Side-chain swaps in a nanobody designed against a DUF1902 protein

The target was a DUF1902 domain-containing protein from Rhodopseudomonas, and the sequence used may represent a single domain of it. The site lay mainly on its β-strands, with smaller contributions from a loop and a helix, and offered a mixture of nonpolar, polar and charged side chains.

Target sequence: MSKPVIFTVSAVWDADAGVWSGHCDDIPAAADAPTLDALLAKIEAMTLDMLPDNHPGVDPASVFLQITALREAIPAA

Starting nanobody sequence: QLQLVESGGGLVQAGGSMRLSCAASRNIPIGSMGWHRQAPGKQRELVAKIHIETPNYADSVKGRFTISRDNTKNTVYLQMNSLKVEDTAVYYCAATLFKDLETYWGQGTQVTVSS

Folding the sequences together gives this model.
């Protein structure tokens, strides 16, 4: 039976560029996207593509993506 | 402990081209890389920055400069075309890491555009 596997995606917002930049060390993937939903979609696609080589034997259905997102709490002027 | 190694600066005639390179000393996740420049008597200003694949340019260089990044080498390149005398400055490589959100700076390389 497959156990849940959690991969962590670290994301940072850049207001000047209007982009989230994220990376995941577990499936060595990184991407930019205009929203967190779009970023997760890109990382999910990379996970499906890279999982067999990086995590042989892990069932894709058991993988969960956990996102940590950093953005300024108080926007500059 | 992260070091940024710049190369490619020098002297060029107005209207000419120059390519700058900057490589990180460690293979560590870097969120963005780019260049700032500082002319004598002026404040350091952003020239160009690139995240994983998304570039951002200062208005003064749009259409003339192109930034690109090789993420497998943690190396960033700045192609500078149609150079003007006002582009004369010390150009500093910068990188912001995912892990601590700190910006690390290179030593700077002089770019001099002669008329």
């Amino acid at each position: 039976m497959s156990k849940p596997v959690i991969f962590t995606v670290s994301a940072v917002w850049d207001a000047d560029a209007g982009v989230w930049s994220g990376h995941c060390d577990d499936i060595p993937a990184a991407a930019d996207a205009p929203t967190l939903d779009a970023l997760l979609a890109k990382i999910e696609a990379m996970t499906l593509d890279m999982l067999p080589d990086n995590h042989p034997g892990v069932d894709p259905a058991s993988v969960f993506l956990q996102i940590t997102a950093l953005r300024e709490a108080i926007p500059a002027a | 402990q992260l070091q940024l190694v710049e190369s490619g600066g020098g002297l060029v005639q107005a209207g000419g081209s120059m390519r700058l390179s900057c490589a990180a000393s460690r293979n560590i996740p870097i969120g963005s890389m780019g260049w700032h420049r500082q002319a004598p008597g002026k404040q350091r200003e952003l020239v160009a920055k690139i995240h994983i694949e998304t570039p951002n340019y200062a208005d003064s260089v749009k259409g003339r400069f192109t930034i690109s990044r090789d993420n497998t080498k943690n190396t960033v390149y700045l192609q500078m075309n149609s150079l003007k005398v006002e582009d004369t400055a010390v150009y500093y490589c910068a990188a912001t890491l995912f892990k601590d959100l700190e910006t690390y700076w290179g030593q700077g390389t002089q770019v001099t555009v002669s008329s």

No binding was measured, and every structure and outcome described here is a computed prediction. Residues are numbered sequentially along each chain, not by an antibody scheme.

In the starting model, the binder's CDR2 reached target Asp14, Val19, Ala30 to Asp32, and Lys42. CDR3 covered target Val12, Ser21 to His23, and Leu70, while CDR1 also met His23. Each variant was made from, and compared with, the best design so far, called the baseline. Its swaps were carried forward only if it became the new baseline.

The first variant, P29Y, replaced a CDR1 proline that rested against target His23. Predicted binding was far weaker, and the nanobody could no longer be placed reliably on the target. Proline is compact and restricts the backbone, so tyrosine may have both loosened the loop and fitted less well beside the histidine.

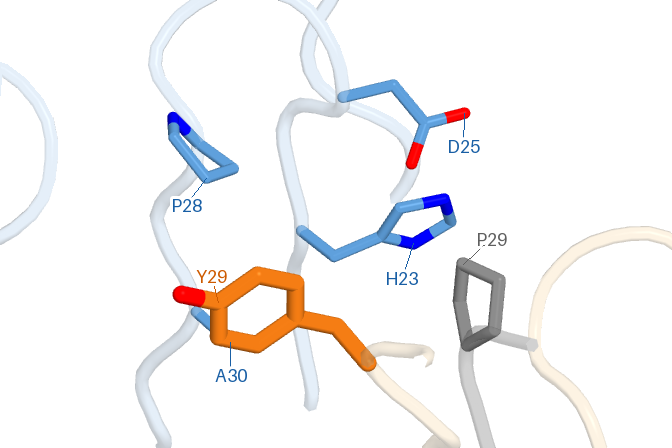
P29Y is shown near target His23, Asp25, Pro28 and Ala30, with the old side chain gray, the new one orange and target residues blue. Each close-up shows one of several predicted models, with close polar atoms joined by dashes; the text counts only contacts that most of the models share.

F98Y and L101I were made together in CDR3, where Phe98 lay across target Ser21, Gly22 and His23, and Leu101 touched Val12 and Leu70. The pair was predicted to be very damaging and left the binding geometry uncertain. Tyrosine adds a hydroxyl that is costly to bury, and isoleucine branches closer to the backbone than leucine. Either could have disturbed a close fit.

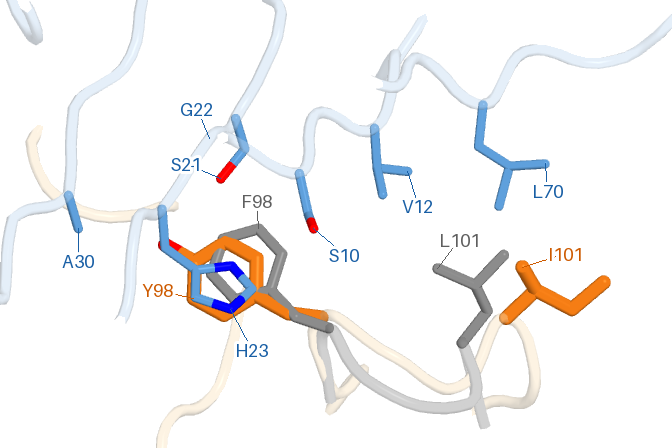
F98Y and L101I are shown with target Val12, Ser21, Gly22, His23 and Leu70.

P29V put a small aliphatic residue in place of the proline beside target His23. The modelled interface deteriorated sharply, and no dependable arrangement emerged. Valine is close to proline in size, which suggested that the ring's shape or backbone restraint mattered more than nonpolar volume alone.

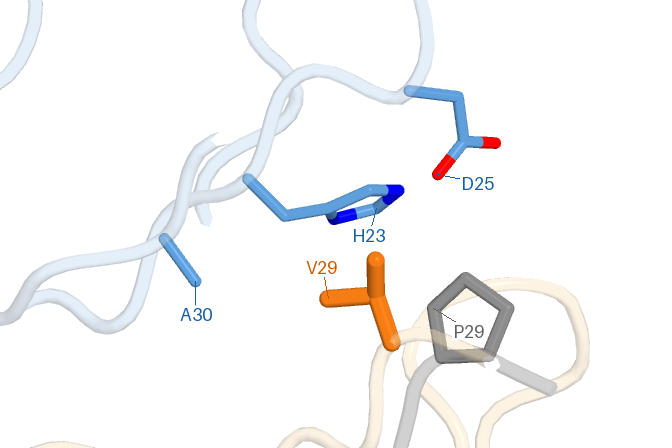
P29V is shown near target His23, Asp25 and Ala30.

The next variant combined I52L with L101F. Binder Ile52, in CDR2, lay along target Ala30, Ala31 and Asp32, with a backbone hydrogen bond to Asp32, while Leu101 met target Val12 and Leu70. By the model, this variant was much less likely to bind. Its contacts were too uncertain to show which swap was responsible.

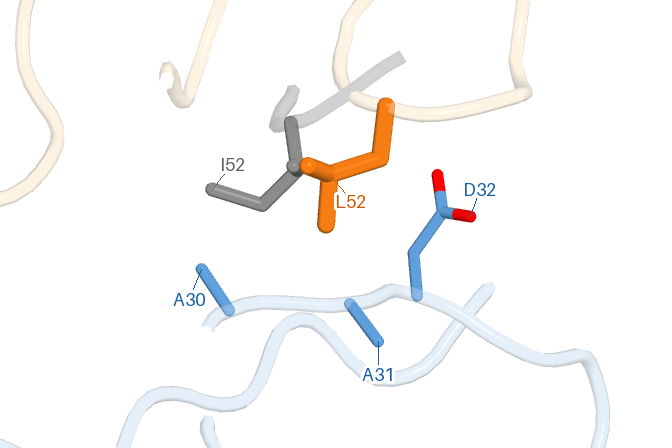
I52L is shown beside target Ala30, Ala31 and Asp32.

I52L was then made alone, at the same contact with target Ala30 to Asp32. It too was predicted to impair binding severely, leaving no well-defined complex. This swap was therefore enough to account for the preceding result, although L101F was not shown to be harmless. Since leucine and isoleucine are isomers, the likely issue was side-chain shape.

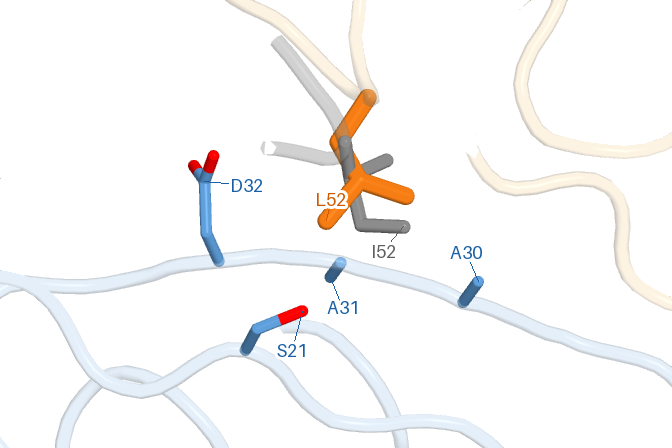
I52L is shown among target Ser21, Ala30, Ala31 and Asp32.

P29V, at the contact with target His23, was next paired with K99R, at a CDR3 lysine that had no consistent partner on the target. Predicted binding was again far weaker, and the nanobody's placement was doubtful. Exchanging one positive side chain for another evidently did not make up for the missing proline.

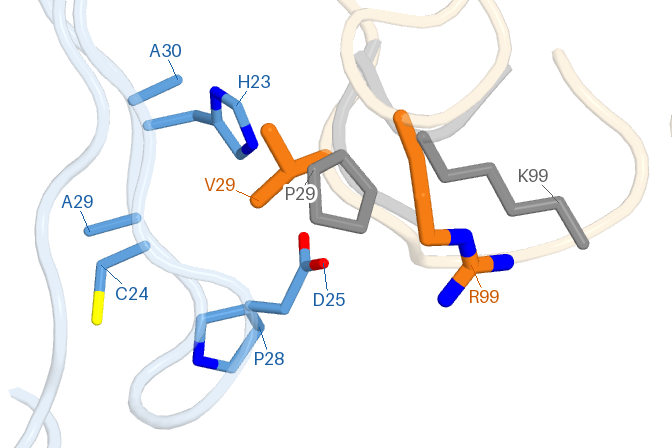
P29V and K99R are shown near target His23, Asp25 and Pro28, with the old binder superimposed on the new pose.

Another variant altered CDR2 with K49S, T54I and N56Y. Binder Lys49 formed a salt bridge with target Asp14, Thr54 hydrogen-bonded to Asp32 through both backbone and side chain, and Asn56 just grazed Asp16 and Ala17. The combination was predicted to be highly damaging, and no reliable docking remained. Losing the lysine's charge or the threonine's hydroxyl could each have deprived an aspartate of its partner, but the swaps were not separated.

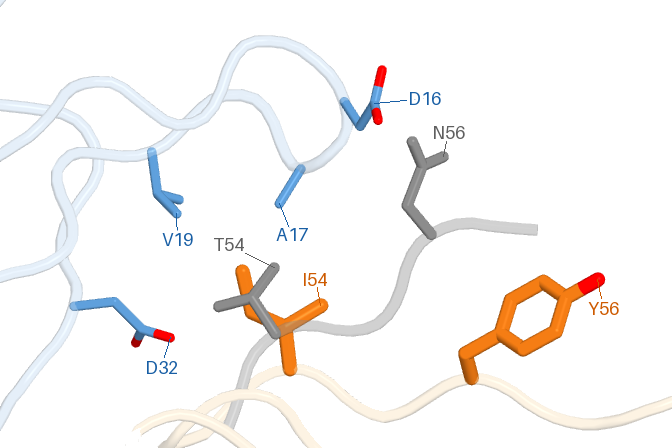
T54I and N56Y are shown with target Asp16, Ala17, Val19 and Asp32.

H51N and E53Q also lay in CDR2. Binder His51 hydrogen-bonded to target Asp14 and leaned on Asp14 and Val19. Binder Glu53 formed a salt bridge with target Lys42 but sat against the similarly charged Asp32. The pair was predicted to improve binding, and this variant became the baseline. Asn51 hydrogen-bonded to both Asp14 and Ser21 of the target, Gln53 kept only the backbone bond to Asp32, and binder Asn56 settled against target Ala17. The small amide at position 51 may have suited its polar neighbors better, or removing the repulsion at position 53 may have helped.

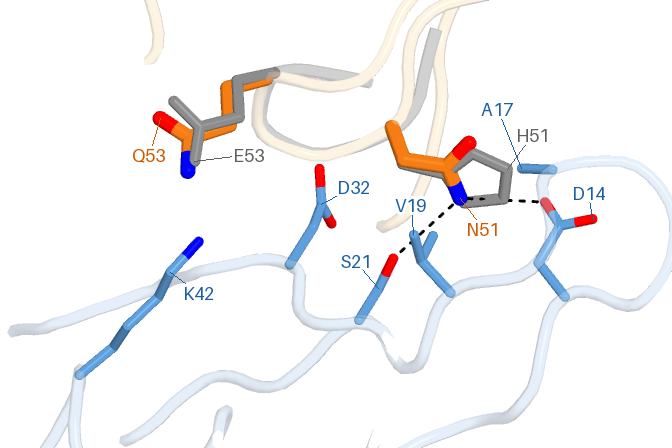
H51N and E53Q are shown with target Asp14, Val19, Ser21, Asp32 and Lys42.

On this baseline, P29V, N51H and L97T changed the proline at target His23, the asparagine linking target Asp14 and Ser21, and a CDR3 leucine without lasting target contact. The modelled interface deteriorated greatly and lost its definition. P29V had already been harmful alone, so the effect of restoring histidine could not be judged.

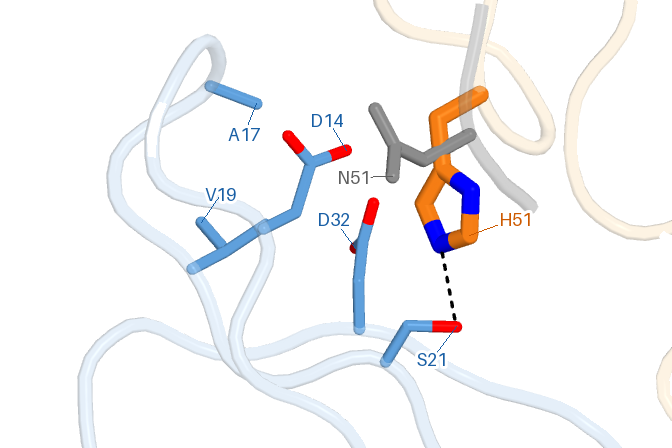
N51H is shown near target Asp14, Val19 and Ser21.

P29R replaced the proline against target His23 with a long, positive side chain. Predicted binding was weaker, though the loss was less severe than with tyrosine or valine on the earlier baseline. Arg29 still touched His23 and added a salt bridge to target Asp25. That attraction may have repaid part of the cost of losing proline.

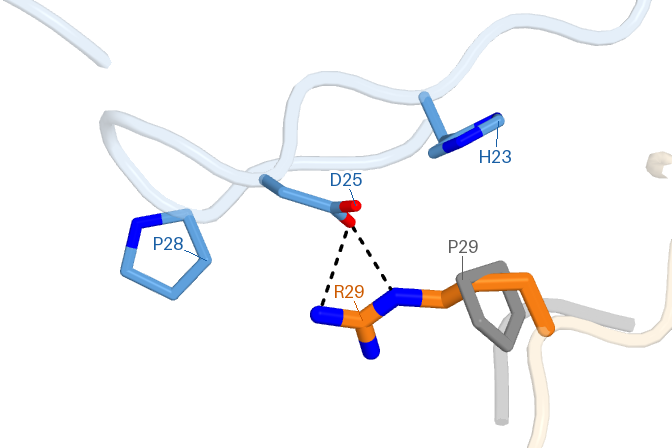
P29R is shown with target His23, Asp25 and Pro28.

I52R and L101I altered the isoleucine along target Ala30 to Asp32 and the leucine that, in this baseline, touched target Val12. The variant was far less likely to bind, by the model, and had no trustworthy orientation. Arginine seemed a poor match for a surface made largely of alanines, although L101I may also have contributed.

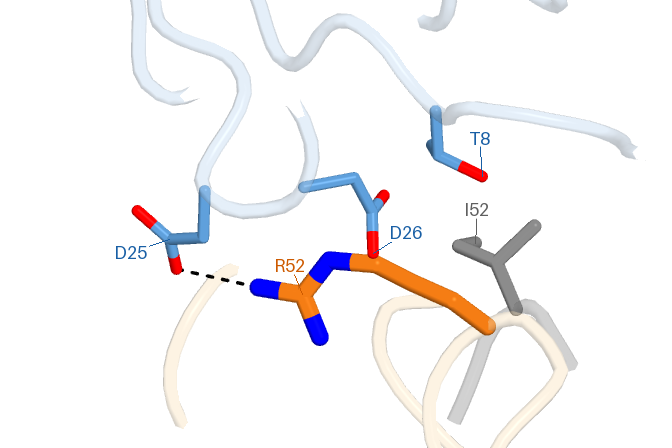
I52R is shown near target Thr8, Asp25 and Asp26, with the old binder superimposed on the new pose.

P29V, N51R and L97S revisited the proline at target His23, the asparagine bonded to target Asp14 and Ser21, and the leucine with no regular partner. Together they were predicted to impair binding greatly, and the contacts became uncertain. Arginine may have been too long for position 51, but P29V offered a sufficient explanation.

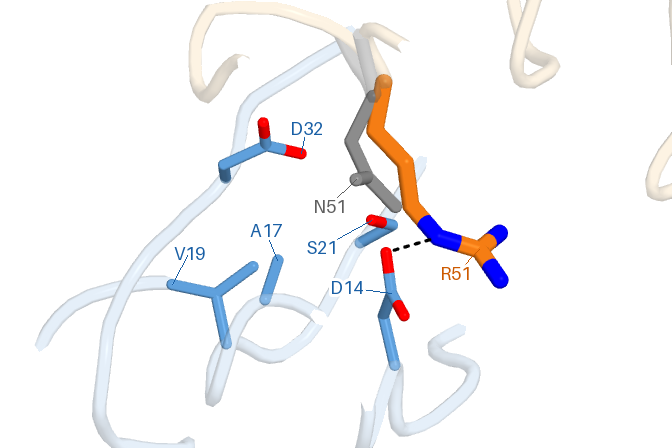
N51R is shown near target Asp14, Val19, Ser21 and Asp32.

P29N and K49G removed the ring beside target His23 and the charge paired with target Asp14. Predicted binding was much weaker, with no settled complex. Both swaps allow more backbone freedom, which could have compounded the loss of direct contacts.

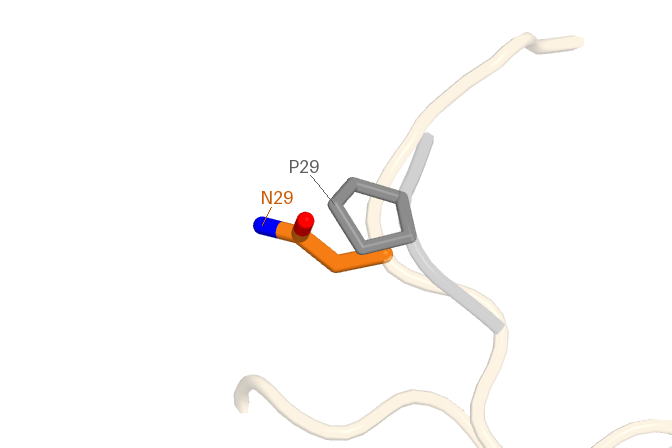
P29N is shown with the old binder superimposed on the new pose and no target residue near enough to draw.

P29Y was then combined with G31E and N56D. Binder Pro29 met target His23, Gly31 in CDR1 lightly brushed Ser21, and Asn56 rested on Ala17. This set was predicted to be very damaging and could not be docked with confidence. Besides repeating an unfavorable proline swap, it added negative charges that this aspartate-rich site may have repelled.

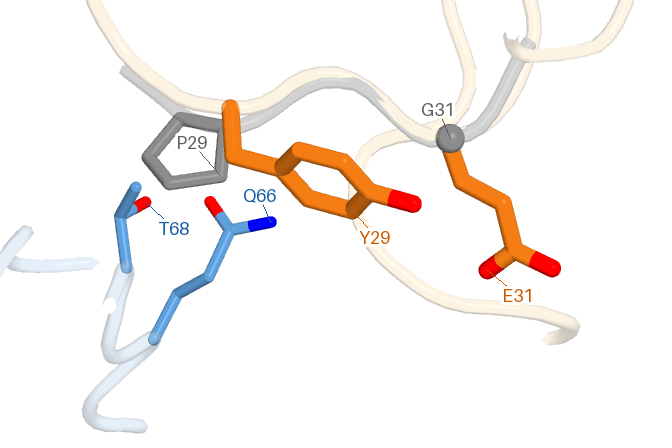
P29Y and G31E are shown near target Gln66 and Thr68, with the old binder superimposed on the new pose.

G31S changed only the glycine that brushed target Ser21. It was predicted to be advantageous and joined H51N and E53Q in the baseline. Ser31 made just as marginal a contact, so the contacts did not explain the gain. Replacing a flexible glycine may have steadied CDR1.

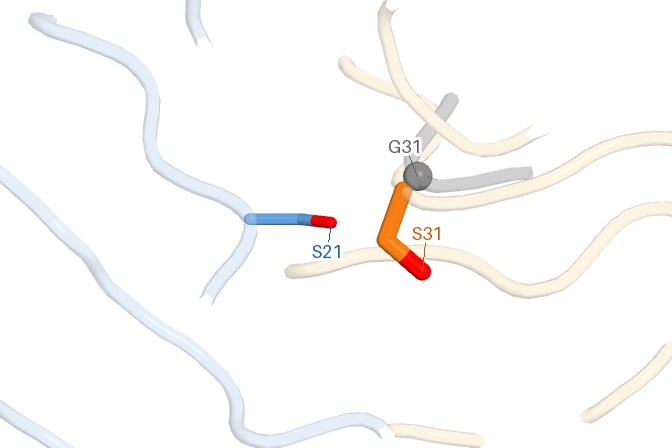
G31S is shown beside target Ser21.

F98R replaced the CDR3 ring that now covered target Val12, Ser21, Gly22 and His23. The modelled interface deteriorated severely. Arg98 hydrogen-bonded to target Ser10 and His23 and formed a salt bridge with Asp25, but no longer touched Val12, Ser21 or Gly22. CDR2 contacts also shifted, with binder Asn56 leaving target Ala17 for the backbone of Asp16. The new polar bonds, which must compete with water, probably could not replace a flat ring lying over the strand.

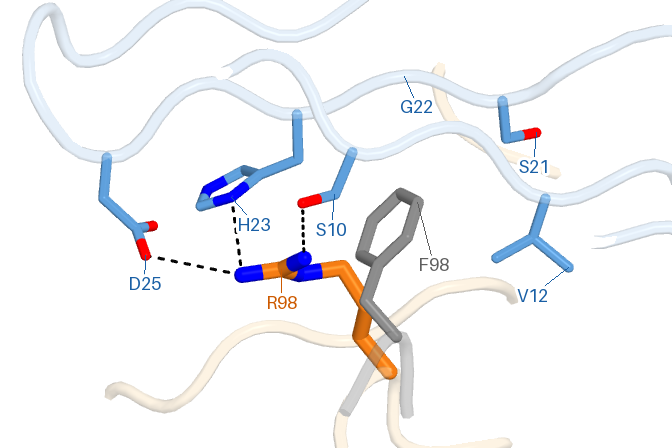
F98R is shown with target Ser10, Val12, Ser21, Gly22, His23 and Asp25.

M33F, Q53E and N56Q came next. Binder Met33, in CDR1, had no persistent target contact, Gln53 made a backbone hydrogen bond to target Asp32, and Asn56 touched Ala17. Predicted binding was stronger, and all three swaps entered the baseline, undoing E53Q. Phe33 still had no regular target partner, Gln56 stayed on Ala17, and binder Ile52 gained contact with target Ser21. Glu53 regained its salt bridge to target Lys42, lay against Ala31 and Asp32, and hydrogen-bonded to the Asp32 backbone despite the neighboring negative charge. These interactions were a plausible, though not isolated, source of the gain. They also made Asn51 the likelier reason for the earlier benefit of H51N with E53Q.

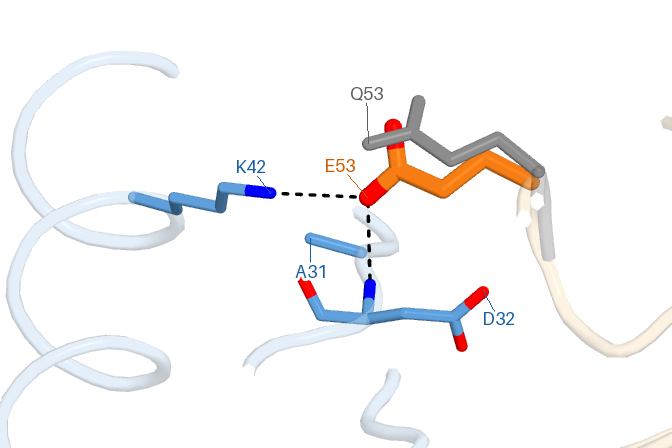
Q53E is shown with target Ala31, Asp32 and Lys42.

I52R and L101F changed the isoleucine against target Ser21 and Ala30 to Asp32, and the leucine against Val12 and Leu70. The pair was predicted to impair binding greatly. Both new residues kept the same neighbors, and binder Asn51 added contact with target Asp14, so lost contacts were not the explanation. A partly buried charge or a crowded ring might have been responsible.

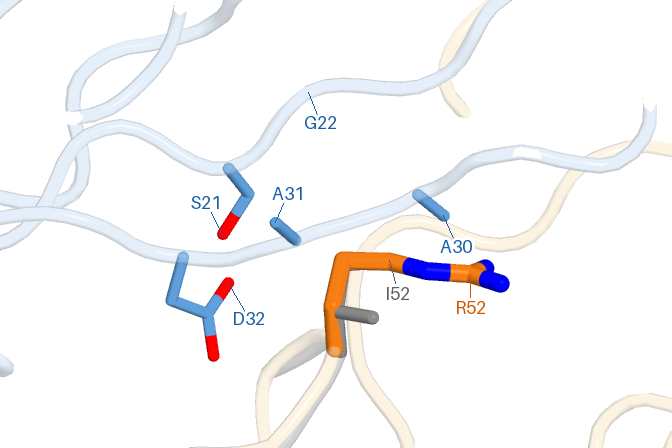
I52R is shown among target Ser21, Gly22, Ala30, Ala31 and Asp32.

I52Y and E53N replaced that same isoleucine and the glutamate that lay on target Ala31 and Asp32 and paired with Lys42. By the model, the variant was less likely to bind. Tyr52 retained the isoleucine's contacts, but Asn53 kept only the backbone bond to Asp32. Binder Thr54 and Phe98 gained contact with target Val19 and Ala11, respectively. The lost salt bridge, the bulkier residue at position 52, or both may have outweighed those additions.

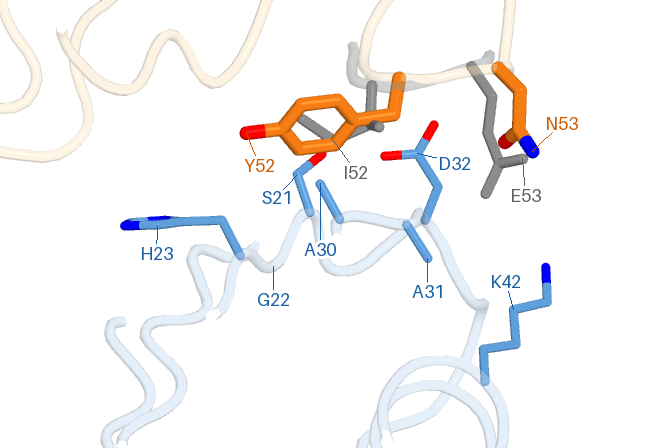
I52Y and E53N are shown with target Ser21, Ala30, Ala31, Asp32 and Lys42.

The best design overall carried G31S, M33F, H51N and N56Q, with the original glutamate at position 53. Its predicted binding was far stronger than that of the starting nanobody, and its interface was modelled with confidence.

Final nanobody sequence: QLQLVESGGGLVQAGGSMRLSCAASRNIPISSFGWHRQAPGKQRELVAKINIETPQYADSVKGRFTISRDNTKNTVYLQMNSLKVEDTAVYYCAATLFKDLETYWGQGTQVTVSS

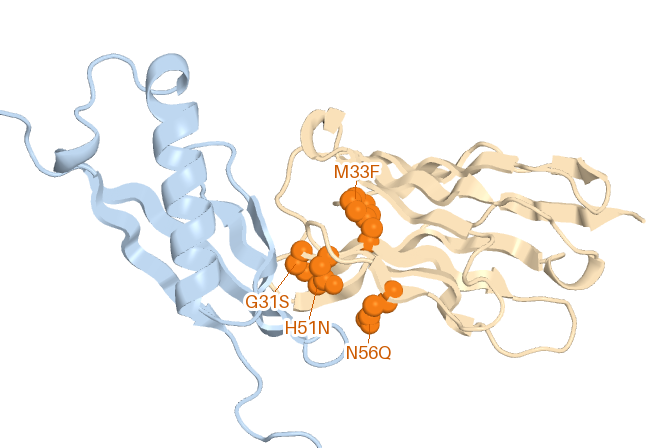
The whole final complex is shown with the target pale blue, the binder pale orange and the side chains that differ from the start as orange spheres.

Against this target, the predictions favored closely fitted nonpolar side chains on the binder: Pro29 against target His23, the β-branched Ile52 along Ala30 to Asp32, and the flat ring of Phe98 over Val12 and Ser21 to His23. Single swaps supported each of these. Leu101, against target Val12 and Leu70, also appeared worth keeping, although it was never changed alone.

The favored polar contacts came from CDR2, on the evidence of combined swaps. They were a positive Lys49 for target Asp14, the small amide of Asn51 between Asp14 and Ser21, a negative Glu53 for Lys42, and the hydroxyl of Thr54 for Asp32. At the rim, serine was preferred to glycine at binder position 31. The predictions argued against replacing the proline, reshaping the isoleucine even conservatively, or trading close nonpolar packing for a long charged side chain, even one that offered a new salt bridge.